Shaping a minibinder against an ABC-2 transporter subunit

The surface this binder covers is built from helices, a short stretch of strand and several loops, and it mixes aromatic and aliphatic side chains with polar and charged ones. It belongs to an ABC-2 type transport system ATP-binding protein from Cytophagales.

Target sequence: MIEIQNLSFGYAKNKPVFKNLNLSLKAGNIYGLLGENGSGKSSLMKIMAGLLFPQEGSCVVEGYRAQHREPGFLREMFFLPEEFHVSDLPLKDFVRTNAPFYPNFSQEQFQLYLKEFNIAEAENLSKLSYGQKKKVLIAFGIATNTHLLIMDEPTNGLDIPSKSQFRKVIASAIDENRVIIISTHQVRDLSGLIDPIIVIDQQEIIFNELLDDVSEKLSFRLLTKITEEDKVLYSEHSLKGTAAVLENTTGDFTKVDLELLFNAVLANKGRIREIFSDKKVAEDFQGE

Starting binder, 82 residues: MDPEELRKLIIEVLVELQEKEDKKKYLKIAIKEIKKEFPDLPYSDVRLYLKSQAEMYGFDISIVKKLLEEIEEEEEEEEEEE

Backbone model:
């Protein structure tokens, strides 16, 4: 569980990045953190990893304030930044140096993930390409079995086969005690992998919803003609017609199109927020 | 080696390093202190642990790597002159 409460942060006094930010993340989920470049994705992830220090409020991960970087927090958090650097070592020495800091590290899982990525266990990190080094770090991060796993643009720079390998590995990595957060501006890379969806725009969280709730409230359709009776929130022209996001007034579920959803949320923040601001039916403790 | 004790010491050094004005002098002393606590670790492993943990936890990696490289180069030059 991650709790961010009334958090304010900025790199400079007169240029805030976050102001009074609130966010709650529950274990057992792969969260997609979506946003355009410059929206605040990396800053938010770095705050959760204890790399940036909020001026106000708190970020608490399993009872630890992330900014304090206590050993109990650090052993349960793994962060893959978008731009990374690794020492020139044989892969076995990398593992020997880093794995002891993660009490739940699984050598067996690490070897299985390296095999999925077609990376030989005997390799030297200095001889691997940037993409291969990223796969090693992804495999290692998953194999730590930390309760918090954060990946900033992990598919950026990967070819299509490598993105497919990544999806298989991440799908196997989730369990009921783990929070996985994956950021991207290339939303299609995470289709079918993530739930819930978080959208950050201009340093604000403007969307945080489960895919089932999205399907309940929105429809994703390919239309040949749009009428005024259609409650269109967003549309894009294509060769096959108009791809549209509409309010779901019929009760029929359509498959969520993550890229279309992301664009709709950015284009129509106000109406989307109204649609999702309805309270869920609370448990009724009164029947008298 | 007790990994939890080593990790605590490494993290403490990296946190303190951020606030020091003479970072290189502080880090030289800190490396010797770590070596005292863990005498079976070669200096190369101590430097590697500092680098690794700075990478993993996103301390200012460019500064840490630069300082460790400068310290290693100075030690090599001192050995050659002797």
């Amino acid at each position: 569980m991650i709790e961010i409460q009334n958090l304010s942060f900025g790199y400079a006094k007169n240029k805030p990045v976050f102001k009074n930010l609130n966010l709650s993340l529950k274990a057992g989920n792969i969260y997609g953190l979506l946003g355009e470049n410059g929206s605040g994705k990396s800053s938010l992830m770095k705050i959760m990893a204890g790399l940036l220090f909020p001026q106000e409020g708190s970020c608490v991960v399993e009872g630890y304030r992330a900014q304090h970087r206590e050993p109990g927090f650090l052993r349960e958090m793994f962060f893959l930044p978008e731009e990374f650097h690794v020492s020139d070592l044989p892969l076995k020495d990398f593992v020997r140096t880093n794995a002891p800091f993660y009490p739940n590290f699984s050598q067996e899982q690490f070897q299985l993930y390296l095999k999925e990525f077609n990376i030989a266990e005997a390799e030297n990190l200095s001889k691997l390409s940037y993409g291969q080094k990223k796969k090693v770090l992804i495999a290692f991060g998953i194999a730590t079995n930390t309760h918090l796993l954060i990946m900033d643009e992990p598919t950026n720079g990967l070819d299509i086969p490598s993105k497919s390998q990544f999806r298989k590995v991440i799908a196997s990595a989730i369990d009921e005690n783990r929070v996985i957060i994956i950021s991207t501006h290339q939303v299609r890379d995470l289709s079918g992998l993530i739930d819930p969806i978080i959208v950050i725009d201009q340093q604000e969280i403007i969307f945080n919803e489960l895919l089932d709730d999205v399907s309940e409230k929105l429809s994703f359709r390919l239309l040949t003609k749009i009428t005024e009776e259609d409650k269109v929130l967003y549309s894009e022209h294509s060769l096959k017609g108009t791809a549209a996001v509409l309010e779901n007034t019929t009760g029929d579920f359509t498959k969520v199109d993550l890229e279309l959803l992301f664009n709709a949320v950015l284009a129509n923040k106000g109406r989307i927020r109204e649609i999702f601001s309805d309270k869920k039916v609370a448990e009724d403790f009164q029947g008298e | 080696m007790d990994p939890e004790e080593l990790r605590k010491l490494i993290i403490e050094v990296l946190v303190e390093l951020q606030e020091k004005e003479d970072k290189k002098k502080y880090l030289k002393i800190a490396i010797k202190e770590i070596k005292k606590e863990f005498p079976d670790l070669p200096y190369s492993d101590v430097r590697l642990y500092l680098k690794s943990q700075a990478e993993m936890y996103g301390f200012d990696i460019s500064i840490v790597k630069k300082l460790l490289e400068e310290i290693e180069e100075e030690e090599e030059e001192e050995e050659e002159e002797e």

All structures and effects here come from computational prediction, and none is measured. Each mutant is compared with its parent, the best design up to that point. We begin with a parent that cannot be placed reliably on the target.

Computationally, the binder carrying K51H binds less favorably than the parent. This substitution in binder helix 3 trades a flexible cation for a mostly neutral ring, but neither design docks convincingly, so contacts offer no explanation.

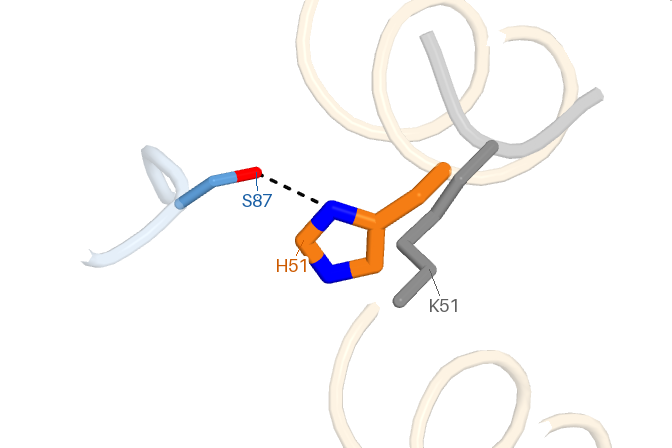
K51H near target S87, with the old side chain gray, the new one orange and the target blue. Throughout, dashed lines are the polar contacts of just the one model drawn; the text follows the consensus of the predictions, so the two can differ.

The predicted binding call for L48M/Y57F is essentially no change. Both are conservative substitutions in helix 3, and the binder's placement stays uncertain. The starting design remains the parent.

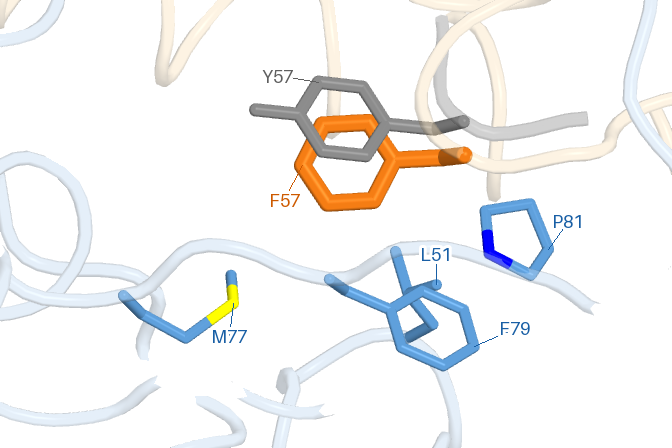
Y57F near target L51, M77, F79 and P81, with the old binder laid onto the new pose.

Against the parent, the R7H mutant wins on predicted affinity by a wide margin. The binder now has a defined position, with H7 of helix 1 resting against target F101 and Y102. A compact ring plausibly suits this aromatic pair better than a long, charged arginine. R7H is carried forward.

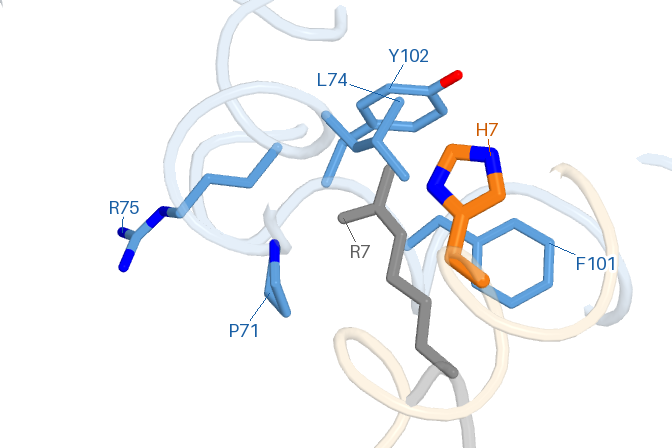
R7H with target P71, L74, R75, F101 and Y102.

The H7Y/E12H mutant's modelled binding falls far below the parent's. Previously H7 met the aromatic pair and binder E12 grazed target H68 and R69; now no reliable placement remains. Tyrosine may be too large at position 7, though E12H could also be responsible.

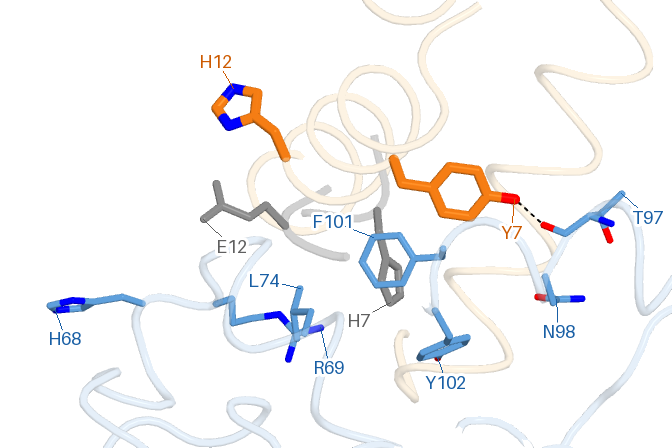
H7Y/E12H with target H68, R69, L74, T97, N98, F101 and Y102.

Versus the parent, the S52Q mutant is expected to be the stronger binder. In helix 3, serine hydrogen-bonds to target N98, whereas glutamine bonds to neighboring T97. The longer side chain may reach its partner with better geometry. This mutant becomes the parent.

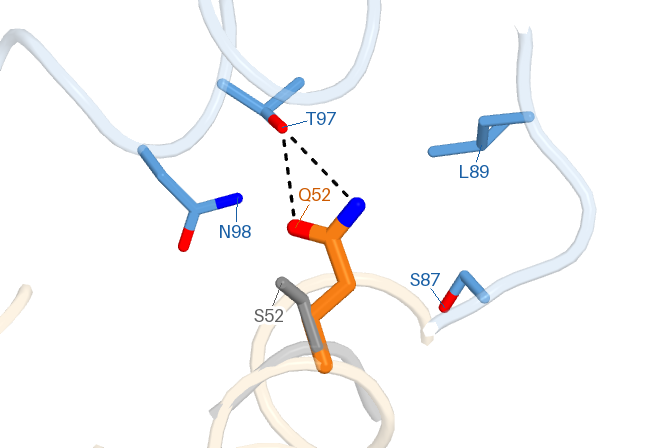
S52Q with target S87, L89, T97 and N98.

With I11M/M56Y, the predicted interaction is severely undermined. Binder position 11 only brushes target L51 and R69 in either form. Binder M56 lies against target F78, F94 and N98, but tyrosine instead meets F79, P81, F84 and L137, and the residue hydrogen-bonds to the backbones of F79 and H85. Binder H7 gains target L74, while binder Q53 and E55 lose target F101 and V86, respectively. Perhaps the rigid ring shifts helix 3: new contacts need not repay the ones they displace.

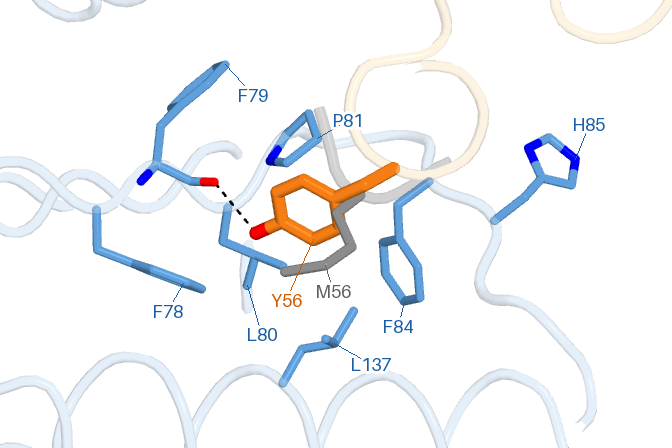
M56Y with target F78, F79, L80, P81, F84, H85 and L137.

Computationally, the binder carrying E4Y/S44K binds more favorably than the parent. In helix 1, tyrosine gives up glutamate's salt bridge to target R75, keeps the packing against R75 and P103, and adds F101. Binder H7 loses target Y102, and binder Q53 loses F101. Position 44 in helix 3 makes no lasting contact either way, so the ring is the likelier contributor, although neither substitution is tested alone. Both are kept.

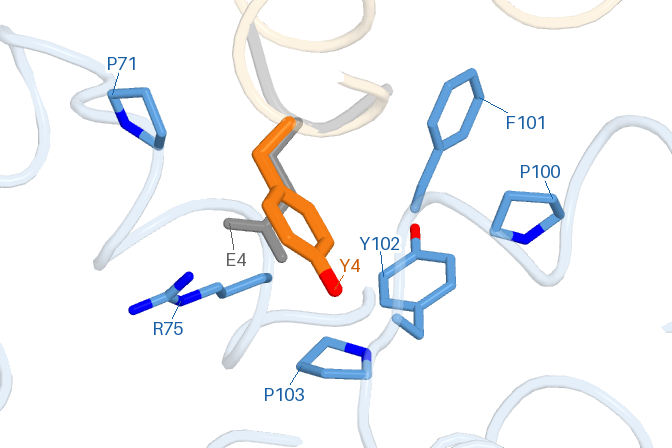
E4Y with target P71, R75, P100, F101, Y102 and P103.

The computed binding call for K24Y is about even. Neither side chain at this helix 2 position engages the target steadily, which probably explains the indifference. The parent keeps its lysine.

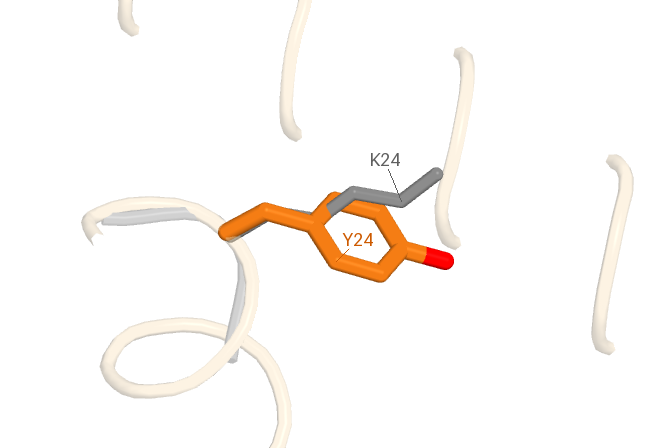
K24Y, with no target residue close enough to draw.

Against the parent, the Y4I/Q52H mutant loses heavily on predicted affinity. Isoleucine keeps target R75 and P103 but exchanges F101 for P71, and histidine hydrogen-bonds to target S87 instead of T97. Binder Q53 regains target F101, while binder E55 leaves target V86. The missing aromatic ring, the redirected bond or both could account for the drop.

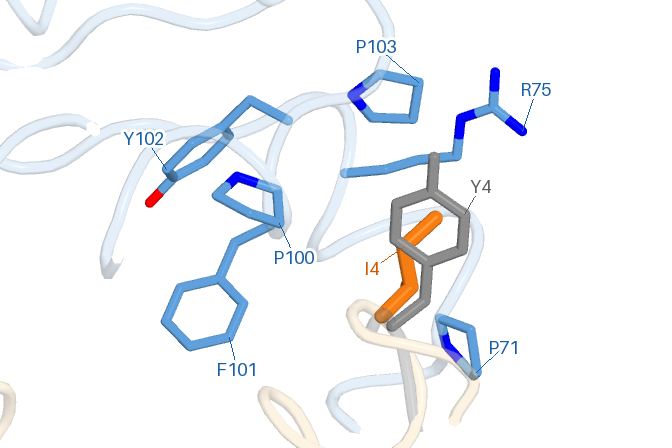
Y4I with target P71, R75, P100, F101, Y102 and P103.

The E5K/I11R mutant underperforms the parent in modelled binding. Position 5 gives up a faint contact with target P71. Isoleucine 11 only skimmed the target, whereas arginine lies against target L51 and L74 and hydrogen-bonds to the A49 backbone. Binder H7 and Y57 gain contacts too, but M56 loses target N98 and Y57 loses target L51. Placing a charge among leucines may cost more than the additions return.

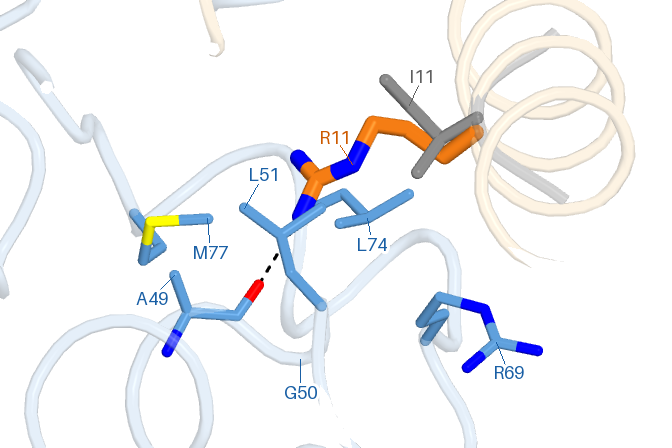
I11R with target A49, G50, L51, R69, L74 and M77.

Versus the parent, Y4E/Y57L is predicted to be about as good a binder. Glutamate restores the salt bridge to target R75 at the expense of F101, and leucine in helix 3 keeps target L51 but drops F79. Binder H7 regains target Y102, and binder Q52 adds a hydrogen bond to target N98. These exchanges may cancel, or each may matter little. The parent is unchanged.

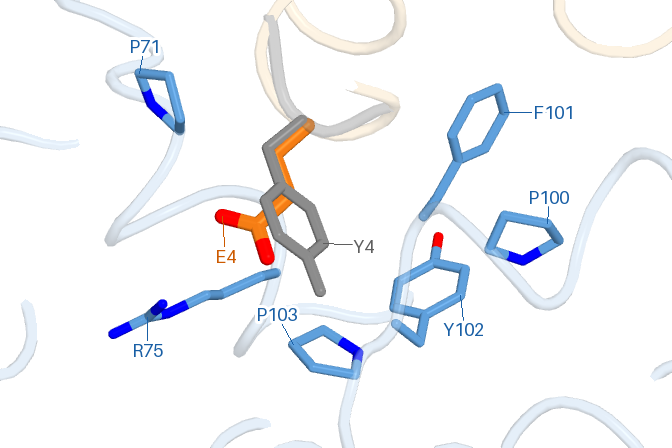
Y4E with target P71, R75, P100, F101, Y102 and P103.

With E12D/Y57L, the computed interaction is reinforced. Where glutamate hardly reached target H68 and R69, aspartate forms a salt bridge with R69. Binder K8 gains a hydrogen bond to the target H68 backbone, and binder I11 settles against target L74. Leucine again keeps target L51 without F79. The shorter acid may seat helix 1 better, but it is never tested apart from Y57L. Both substitutions pass into the parent.

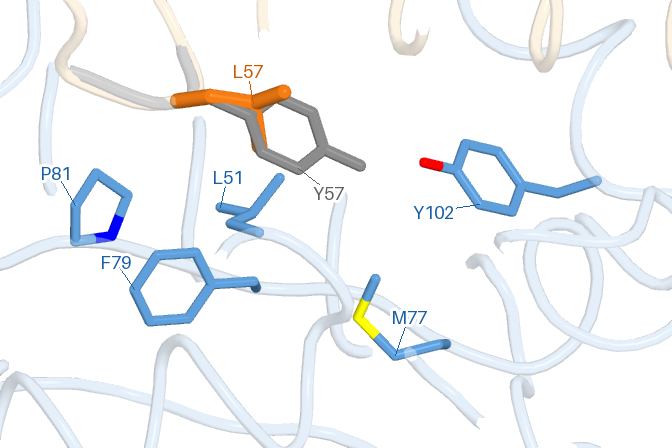
Y57L with target L51, M77, F79, P81 and Y102.

Computationally, the binder carrying V15Y/G58T binds far less favorably than the parent. At position 15 in helix 1, tyrosine adds target F53 to valine's contact with R69. In the binder loop, threonine presses against target P81 and E83, which glycine only approached, and binder M56 loses target N98. Crowding or the loss of glycine's backbone freedom could be the cause; the contacts do not settle it.

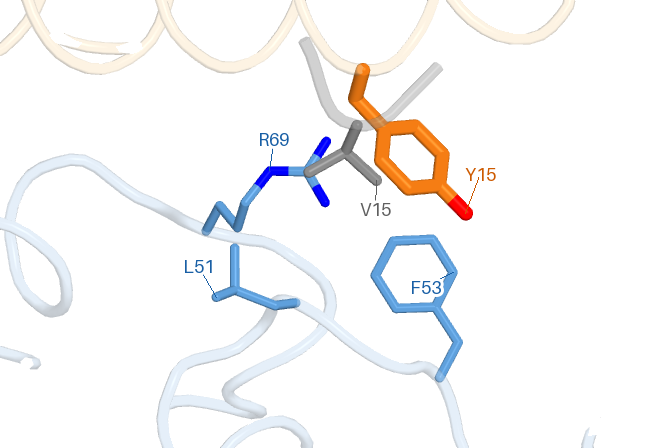
V15Y with target L51, F53 and R69.

The predicted binding call for V15M is a near tie. Methionine retains target R69 and also reaches L51, a contact that apparently adds little. Valine stays.

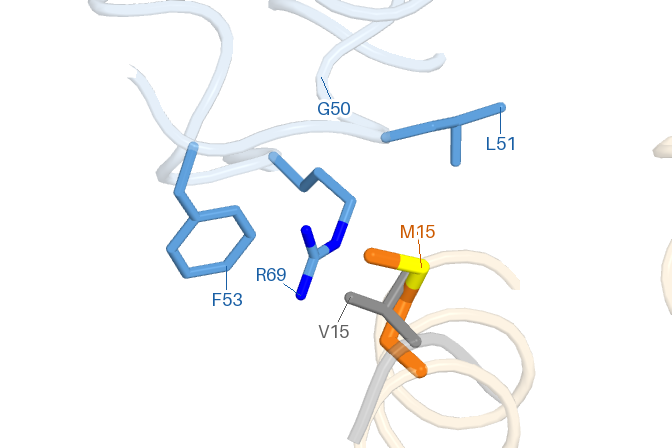
V15M with target G50, L51, F53 and R69.

Against the parent, the D12W mutant loses on expected affinity. Tryptophan rests on target R69 but cannot form the salt bridge, and binder K8 loses both its bond to the target H68 backbone and its packing against L74. This single substitution suggests that a small acid serves here better than a large ring.

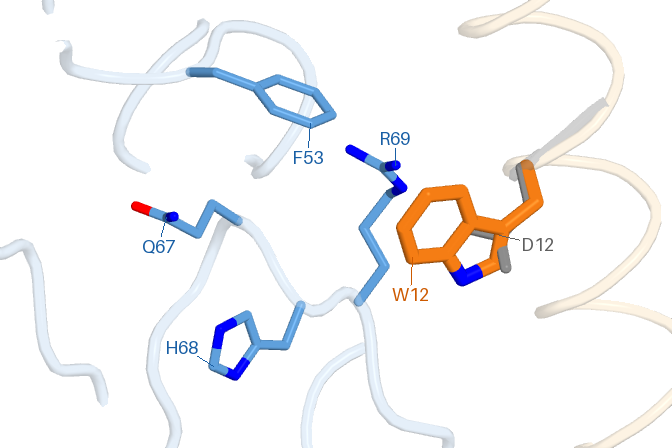
D12W with target F53, Q67, H68 and R69.

The best design overall carries E4Y/R7H/E12D/S44K/S52Q/Y57L. It has a confidently modelled interface and is predicted to bind far better than the start.

Final sequence: MDPYELHKLIIDVLVELQEKEDKKKYLKIAIKEIKKEFPDLPYKDVRLYLKQQAEMLGFDISIVKKLLEEIEEEEEEEEEEE

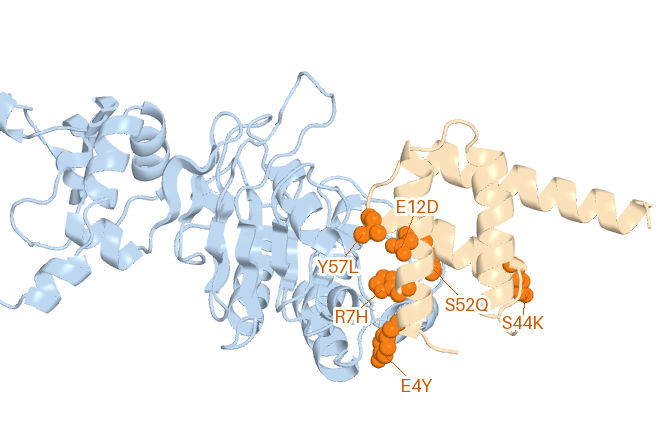
The whole final complex, with the target pale blue, the binder pale orange and side chains that differ from the start as orange spheres.

The predictions favor a binder that engages this target mainly through helices 1 and 3. On helix 1, the clearest preference is histidine at position 7, against target F101 and Y102. Aspartate at 12 pairs with target R69, supported by binder K8 at the target H68 backbone and a hydrophobic I11 at target L74. Tyrosine suits position 4, although a mutant with glutamate there does comparably.

On helix 3, the predictions favor glutamine at 52 for target T97. The best design also places a flexible methionine at 56 against target F78 and F94, and leucine at 57 against target L51. Binder Y49, Q53 and E55 add packing and hydrogen bonds but are never varied.

The predictions disfavor tryptophan at 12 and arginine at 7. With less certainty, because the evidence comes from paired substitutions, they also argue against tyrosine at 7, 15 or 56, isoleucine at 4, arginine at 11, histidine at 52 and threonine at 58. On this surface, they tend to favor well-matched side chains over ones that simply touch more of the target.